Engineer: What is the target, and where does the binder sit?

Analyst: It is a YueH family protein from Bacillales, possibly a single domain of it. The site is a helical face with neighboring loops and strands.

Engineer: Here is the target sequence: MDTCHRRVRIPGDGSHAEVYLHVTPDKKMIVSIPGIHWSAQFNRNTDLTTQTEHLKFSLQFHLFEGNTDELVFAITNLASKYF

The starting binder is a nanobody: QVQLVESGGGLVQAGDSLRLSCAASGRTFDIDSMAWFRQAPGKEREFVAAIIWGGGITYYADSVRGRFTISKDNAKNTVNLRMNSLKSEDTAIYYCAAVTTDYDDSGNPSGTTFYWGQGTQVTVSS

Structure prediction before any mutation:
Amino acid sequence: MDTCHRRVRIPGDGSHAEVYLHVTPDKKMIVSIPGIHWSAQFNRNTDLTTQTEHLKFSLQFHLFEGNTDELVFAITNLASKYF
Amino acid sequence: QVQLVESGGGLVQAGDSLRLSCAASGRTFDIDSMAWFRQAPGKEREFVAAIIWGGGITYYADSVRGRFTISKDNAKNTVNLRMNSLKSEDTAIYYCAAVTTDYDDSGNPSGTTFYWGQGTQVTVSS
């Protein structure tokens, strides 16, 4: 199981979040941001458009108050470096 | 540091096509991906399209999928957005964005930095 940790600037207020990524043996990616009490998973073998929409929906359901599209872009960029 | 310069915006009619370009300069070796965002009056900036530098993988917002194409010029640090079948709802300021990796004194990845261009206006009239 691979784990990656990266600091990412949260849009809007300039603060940083600790983003954790890991890949399960069945090739799902789990992303967590403890600072906003949020996590999600998606299938690494599915196209990025579908996965980014799932992340966007999850953050919106979580009532994330920042710019969701900018955060999802940051997460997707970070994830792409570990495939 | 990375500098981004957008070009190609303008006024067009619904159904027309338009091509935006974004030239990156400076420390471009560290660019991981580039993207287009847009912001219409009174709305938050929204994602349009992205290209991951390694492997050239592209992805799109659902609202533009099938109409817009992002591509990069392999000989240059330039990213293009070809916009076909434009609609009035595509009217916005289009921003180029780049994501780079920060490195610590030991040469290890330590963070991520975003760079934004100044934007180029696209107006689609009926």

Analyst: Numbering runs sequentially along each chain, without an antibody scheme. All structures and binding effects here are computed, and none is an experimental finding.

Engineer: The first trial changes binder S to Y at position 110 and G to D at 111. Both CDR3 residues only graze target R6 and R7. What happens?

Analyst: The pair is predicted to improve binding and becomes the parent sequence. Y110 just brushes R7, while D111 forms a salt bridge with target R9 and a hydrogen bond to H16. An acid plausibly suits this basic patch, but neither substitution is isolated.

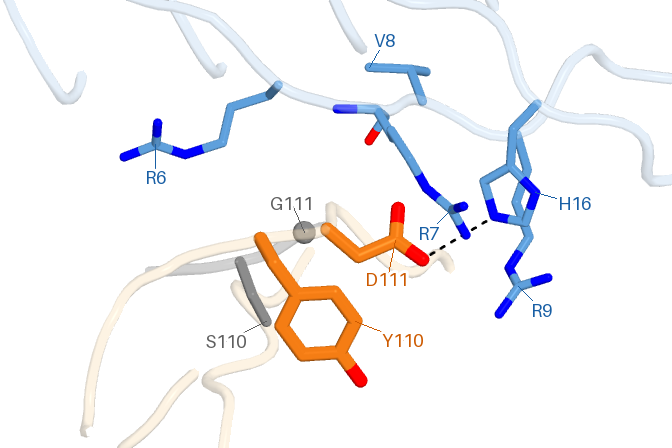
S110Y and G111D near target R6, R7, R9 and H16, with old side chains gray, new ones orange and target residues blue. The close-ups each come from a single predicted structure, whose polar contacts are dashed; the discussion ignores those that don't recur across predictions.

Engineer: What about S to H at position 33? This CDR1 serine touches target F73 and hydrogen-bonds to N77.

Analyst: Predicted affinity decreases sharply, and no reliable binding arrangement emerges. The space probably cannot hold a ring.

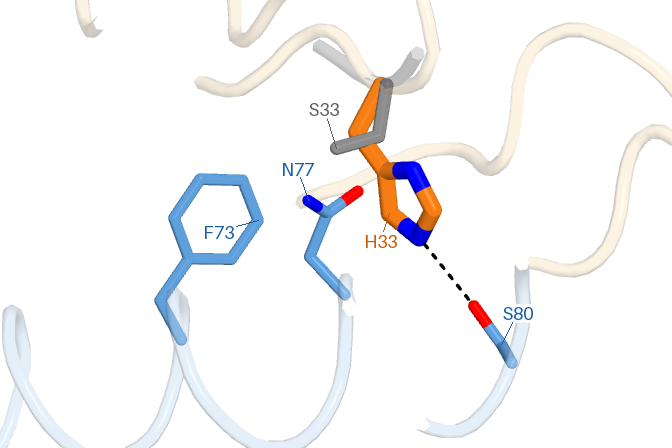
S33H with target F73, N77 and S80.

Engineer: And I to V at position 52 in CDR2, where isoleucine rests against target S80?

Analyst: The prediction is essentially unchanged, so the parent sequence stays. Valine hardly reaches target L48 and S80, but neighboring binder contacts shift, perhaps compensating.

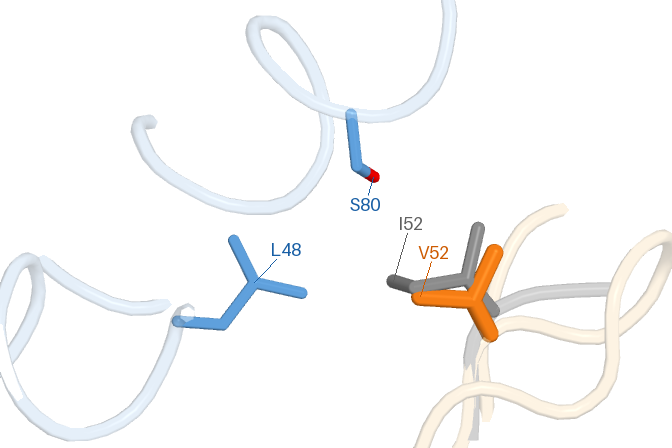
I52V with target L48 and S80.

Engineer: Take Y to R at position 59 with T to I at 112. Binder Y59 lies against target L48, T52 and T76, and T112 makes a backbone-to-backbone hydrogen bond with R7.

Analyst: That comes out far behind in the prediction, with no trustworthy placement of the binder. Arginine may suit that uncharged patch poorly, though either substitution could be responsible.

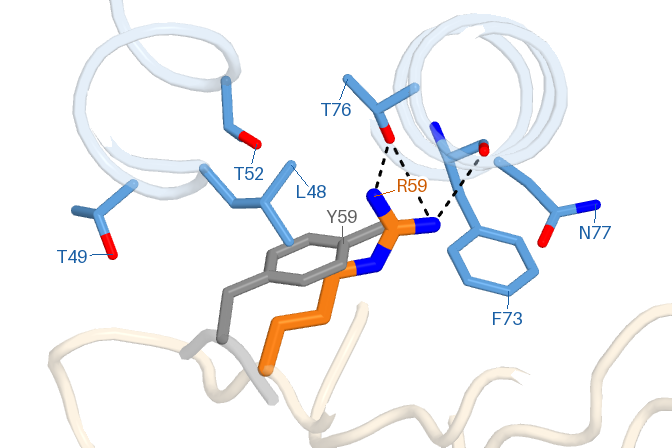
Y59R with target L48, T52 and T76.

Engineer: Suppose D goes to G at position 111 and T to G at 112. The aspartate engages target R9 and H16, and the threonine's backbone bonds to R7.

Analyst: This is inferior by the score. G111 makes a backbone hydrogen bond to target R6, but the earlier bonds vanish, and G112 only skims R7 and R9. Adjacent glycines may leave the loop too flexible.

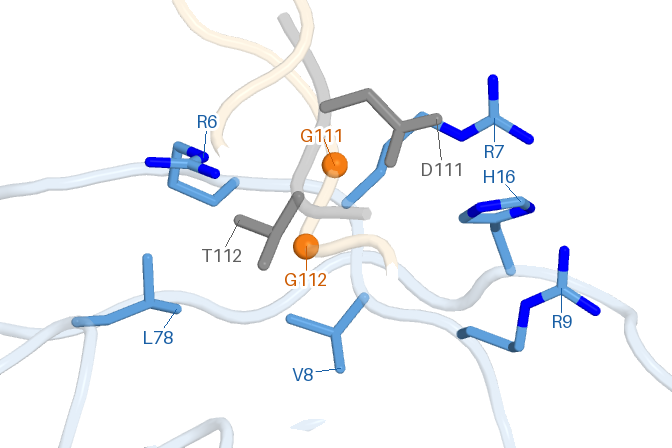
D111G and T112G with target R6, R7, R9 and H16.

Engineer: How does D to P at position 111 fare, again replacing the partner of target R9 and H16?

Analyst: It comes out level in the prediction and is not kept. Proline nestles against target R7 and H16. The salt bridge therefore seems replaceable, perhaps by packing and loop rigidity.

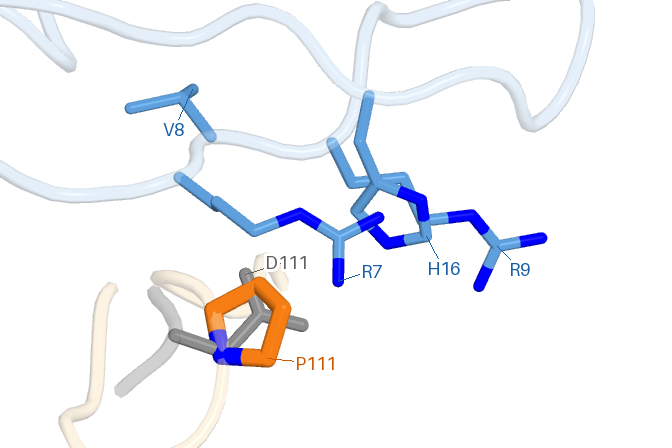
D111P with target R7, R9 and H16.

Engineer: What of P to W at position 109, where the CDR3 proline contacts target R6?

Analyst: Predicted affinity increases, and W109 joins Y110 and D111 in the parent sequence. Tryptophan spreads across target H5, R6, R7 and E18, while binder Y110 gains contact with R6 and a backbone bond to R7. The broad ring likely covers the strands better, outweighing lost hydrogen bonds from binder T101 to target K81 and from D111 to H16.

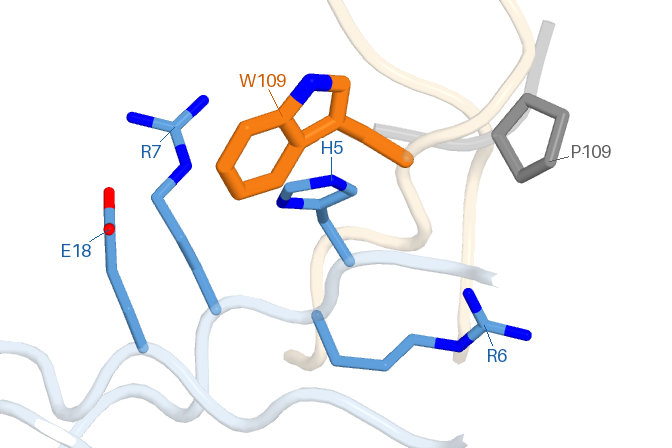
P109W with target H5, R6, R7 and E18, the old binder laid onto the new pose.

Engineer: Consider Y to L at position 59. The tyrosine covers target L48, T52 and T76.

Analyst: It is predicted to impair binding. Leucine reaches only target T49, and binder Y60 loses its backbone bond to that residue. Despite some new contacts elsewhere, the smaller side chain seems unable to span the patch.

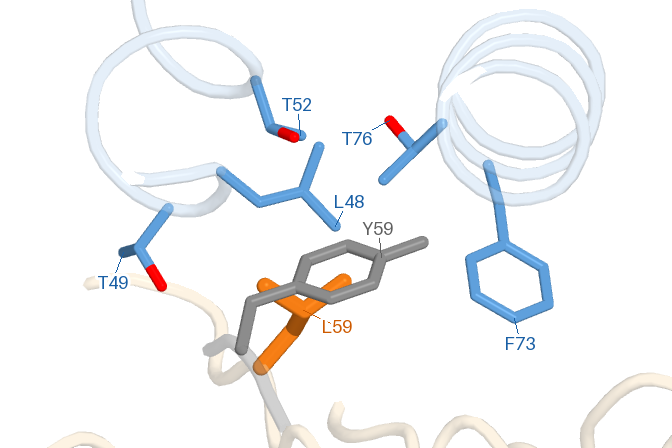
Y59L with target L48, T49, T52 and T76.

Engineer: Now I to F at position 52, with Y to F at 59. Binder I52 meets target S80, and Y59 meets L48, T52 and T76.

Analyst: The pair is far inferior by the score. F52 touches target L48, T76, N77 and S80, and F59 lies on F73 and T76, but binder S33 loses contact with F73 and Y60 its bond to T49. Added bulk may displace the binder, or the missing hydroxyl may matter. This trial cannot separate them.

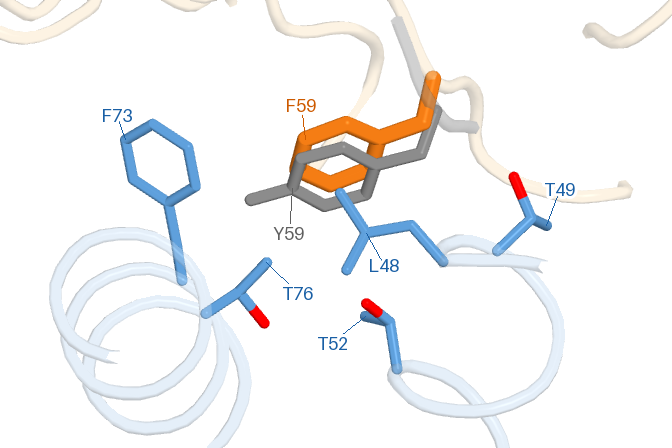
Y59F with target L48, T52, F73 and T76.

Engineer: What follows from D to Y at position 32 and I to R at 57? Binder D32 forms a salt bridge with target K81, and I57 touches L48.

Analyst: Predicted affinity decreases. Y32 leans on target N77 and K81 without the charge pairing, and R57 still meets L48. Placing a charge beside leucine may be costly, but the tyrosine could also be at fault.

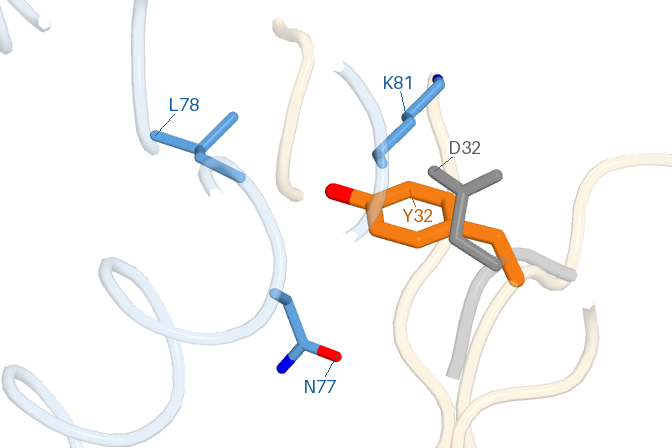
D32Y with target N77 and K81.

Engineer: Then W to D at position 109, with F to L at 114? The tryptophan covers target H5, R6, R7 and E18, and the phenylalanine covers E70, F73 and A74.

Analyst: This comes out behind in the prediction. D109 gains a salt bridge with target R6 and a hydrogen bond to Y82, but L114 scarcely reaches the helix. The new polar bonds apparently do not make up for losing both aromatic surfaces.

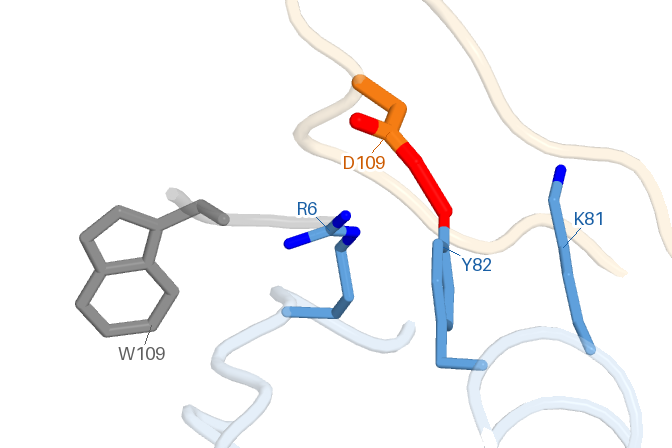
W109D with target R6, K81 and Y82, the old binder laid onto the new pose.

Engineer: How about D to E at position 32, the salt bridge partner of target K81?

Analyst: Predicted affinity holds steady, so D32 stays. Glutamate keeps the bridge and adds a hydrogen bond to target N77, which brings no evident benefit.

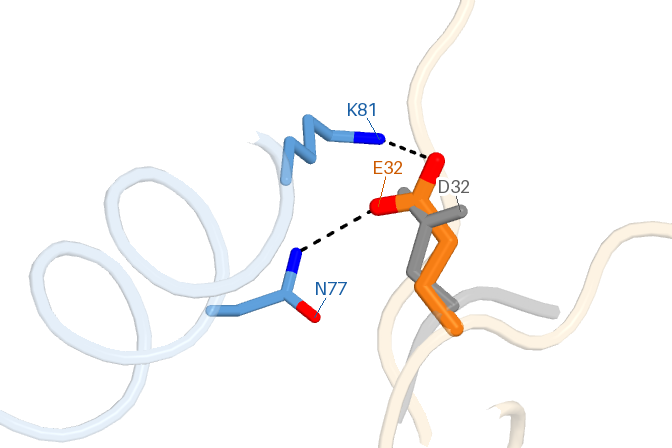
D32E with target N77 and K81.

Engineer: And F to P at position 114, whose ring lies against target E70, F73 and A74?

Analyst: It is predicted to impair binding severely, leaving no dependable model of the complex. Proline removes the aromatic surface and may also distort the base of CDR3.

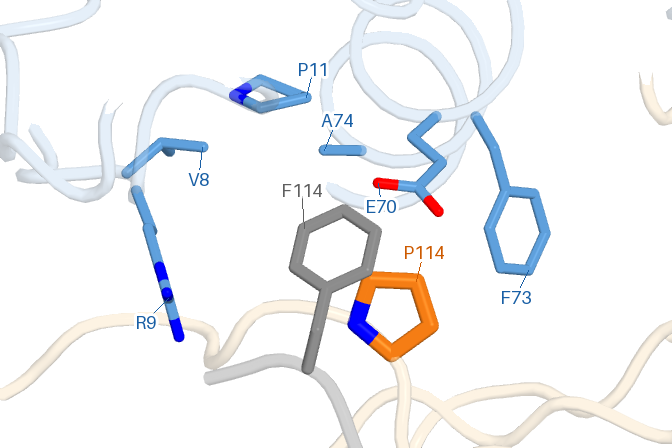
F114P with target E70, F73 and A74.

Engineer: What does Y to R at position 110 do? The tyrosine touches target R6 and bonds backbone to backbone with R7.

Analyst: The two tie by the score, and Y110 remains. Arginine preserves both contacts, despite sitting near the like charges of target R6 and K81. The backbone bond may matter more than the side chain.

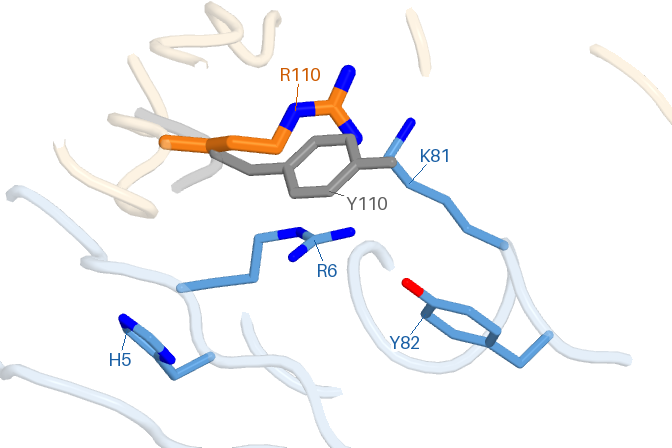
Y110R with target R6 and K81.

Engineer: Take D to M at position 32, removing the charge opposite target K81.

Analyst: The prediction hardly moves, and the parent sequence stands. Methionine lies along target N77 and K81, suggesting that packing can substitute for this salt bridge.

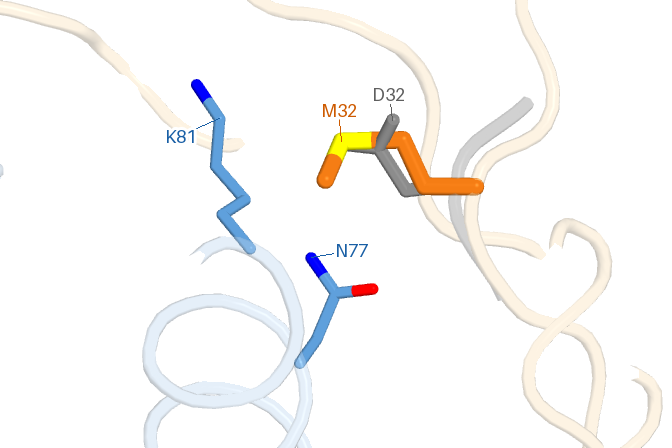
D32M with target N77 and K81.

Engineer: What about V to L at position 99 in CDR3, where valine contacts target F73 and N77?

Analyst: It is neither ahead nor behind in the prediction, and is not adopted. Leucine keeps both contacts and adds target A74, so there seems to be room for it, but little to gain.

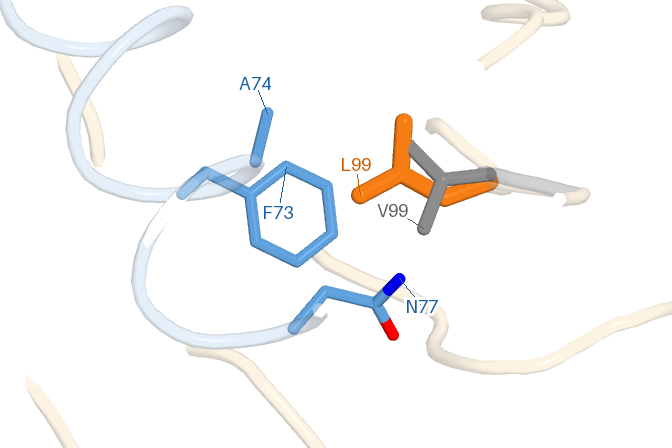
V99L with target F73, A74 and N77.

Engineer: And D to E at position 105, a CDR3 residue with no lasting target contact?

Analyst: Predicted affinity is about the same, so D105 stays. Glutamate makes no stable contact either, which likely explains the indifference.

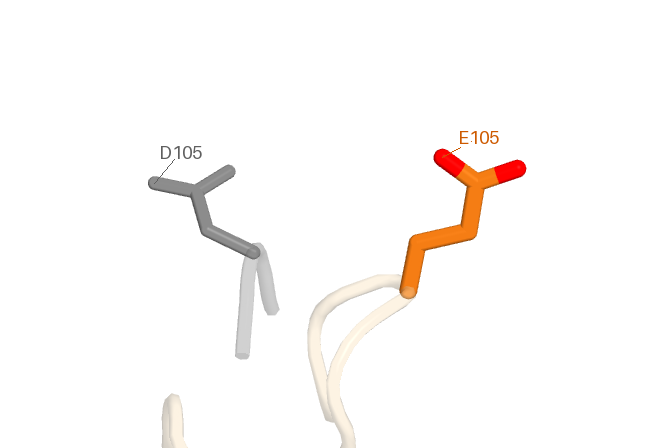
D105E, with the old binder laid onto the new pose and no target residue close enough to draw.

Engineer: Which design is best overall?

Analyst: The one carrying P to W at position 109, S to Y at 110 and G to D at 111. It comes out far ahead of the start in the prediction, with a confidently modelled interface.

Its sequence is: QVQLVESGGGLVQAGDSLRLSCAASGRTFDIDSMAWFRQAPGKEREFVAAIIWGGGITYYADSVRGRFTISKDNAKNTVNLRMNSLKSEDTAIYYCAAVTTDYDDSGNWYDTTFYWGQGTQVTVSS

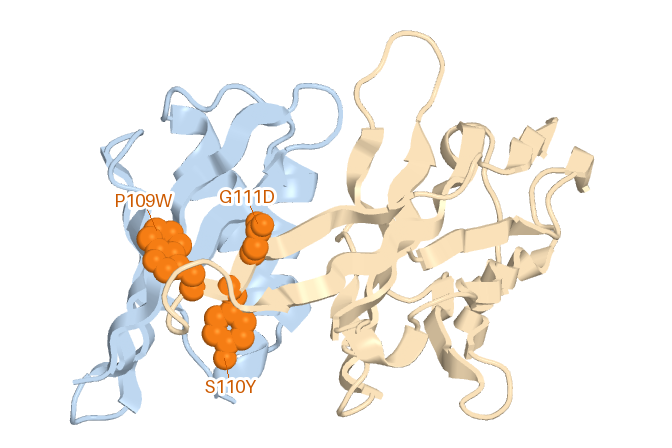
The whole final complex, target pale blue and binder pale orange, with side chains that differ from the start as orange spheres.

Engineer: So what does this target want from a binder?

Analyst: The predictions favor a largely nonpolar surround for target F73, supplied by binder A35, F37, A50, V99 and F114, with a small serine at 33 bonding to target N77. They favor tyrosine at 59 over target L48, T52 and T76, and a modest aliphatic residue at 52. On the strands, they favor a broad aromatic at 109, with backbone bonds from binder 110 and 112 to target R7.

Charge is more negotiable: binder 32 accepts D, E or M, 110 accepts Y or R, and 111 accepts D or P. The predictions disfavor histidine at 33, leucine at 59 and proline at 114. Paired substitutions also caution against glycines at 111 and 112, phenylalanines at 52 and 59, and giving up the rings at 109 and 114 together.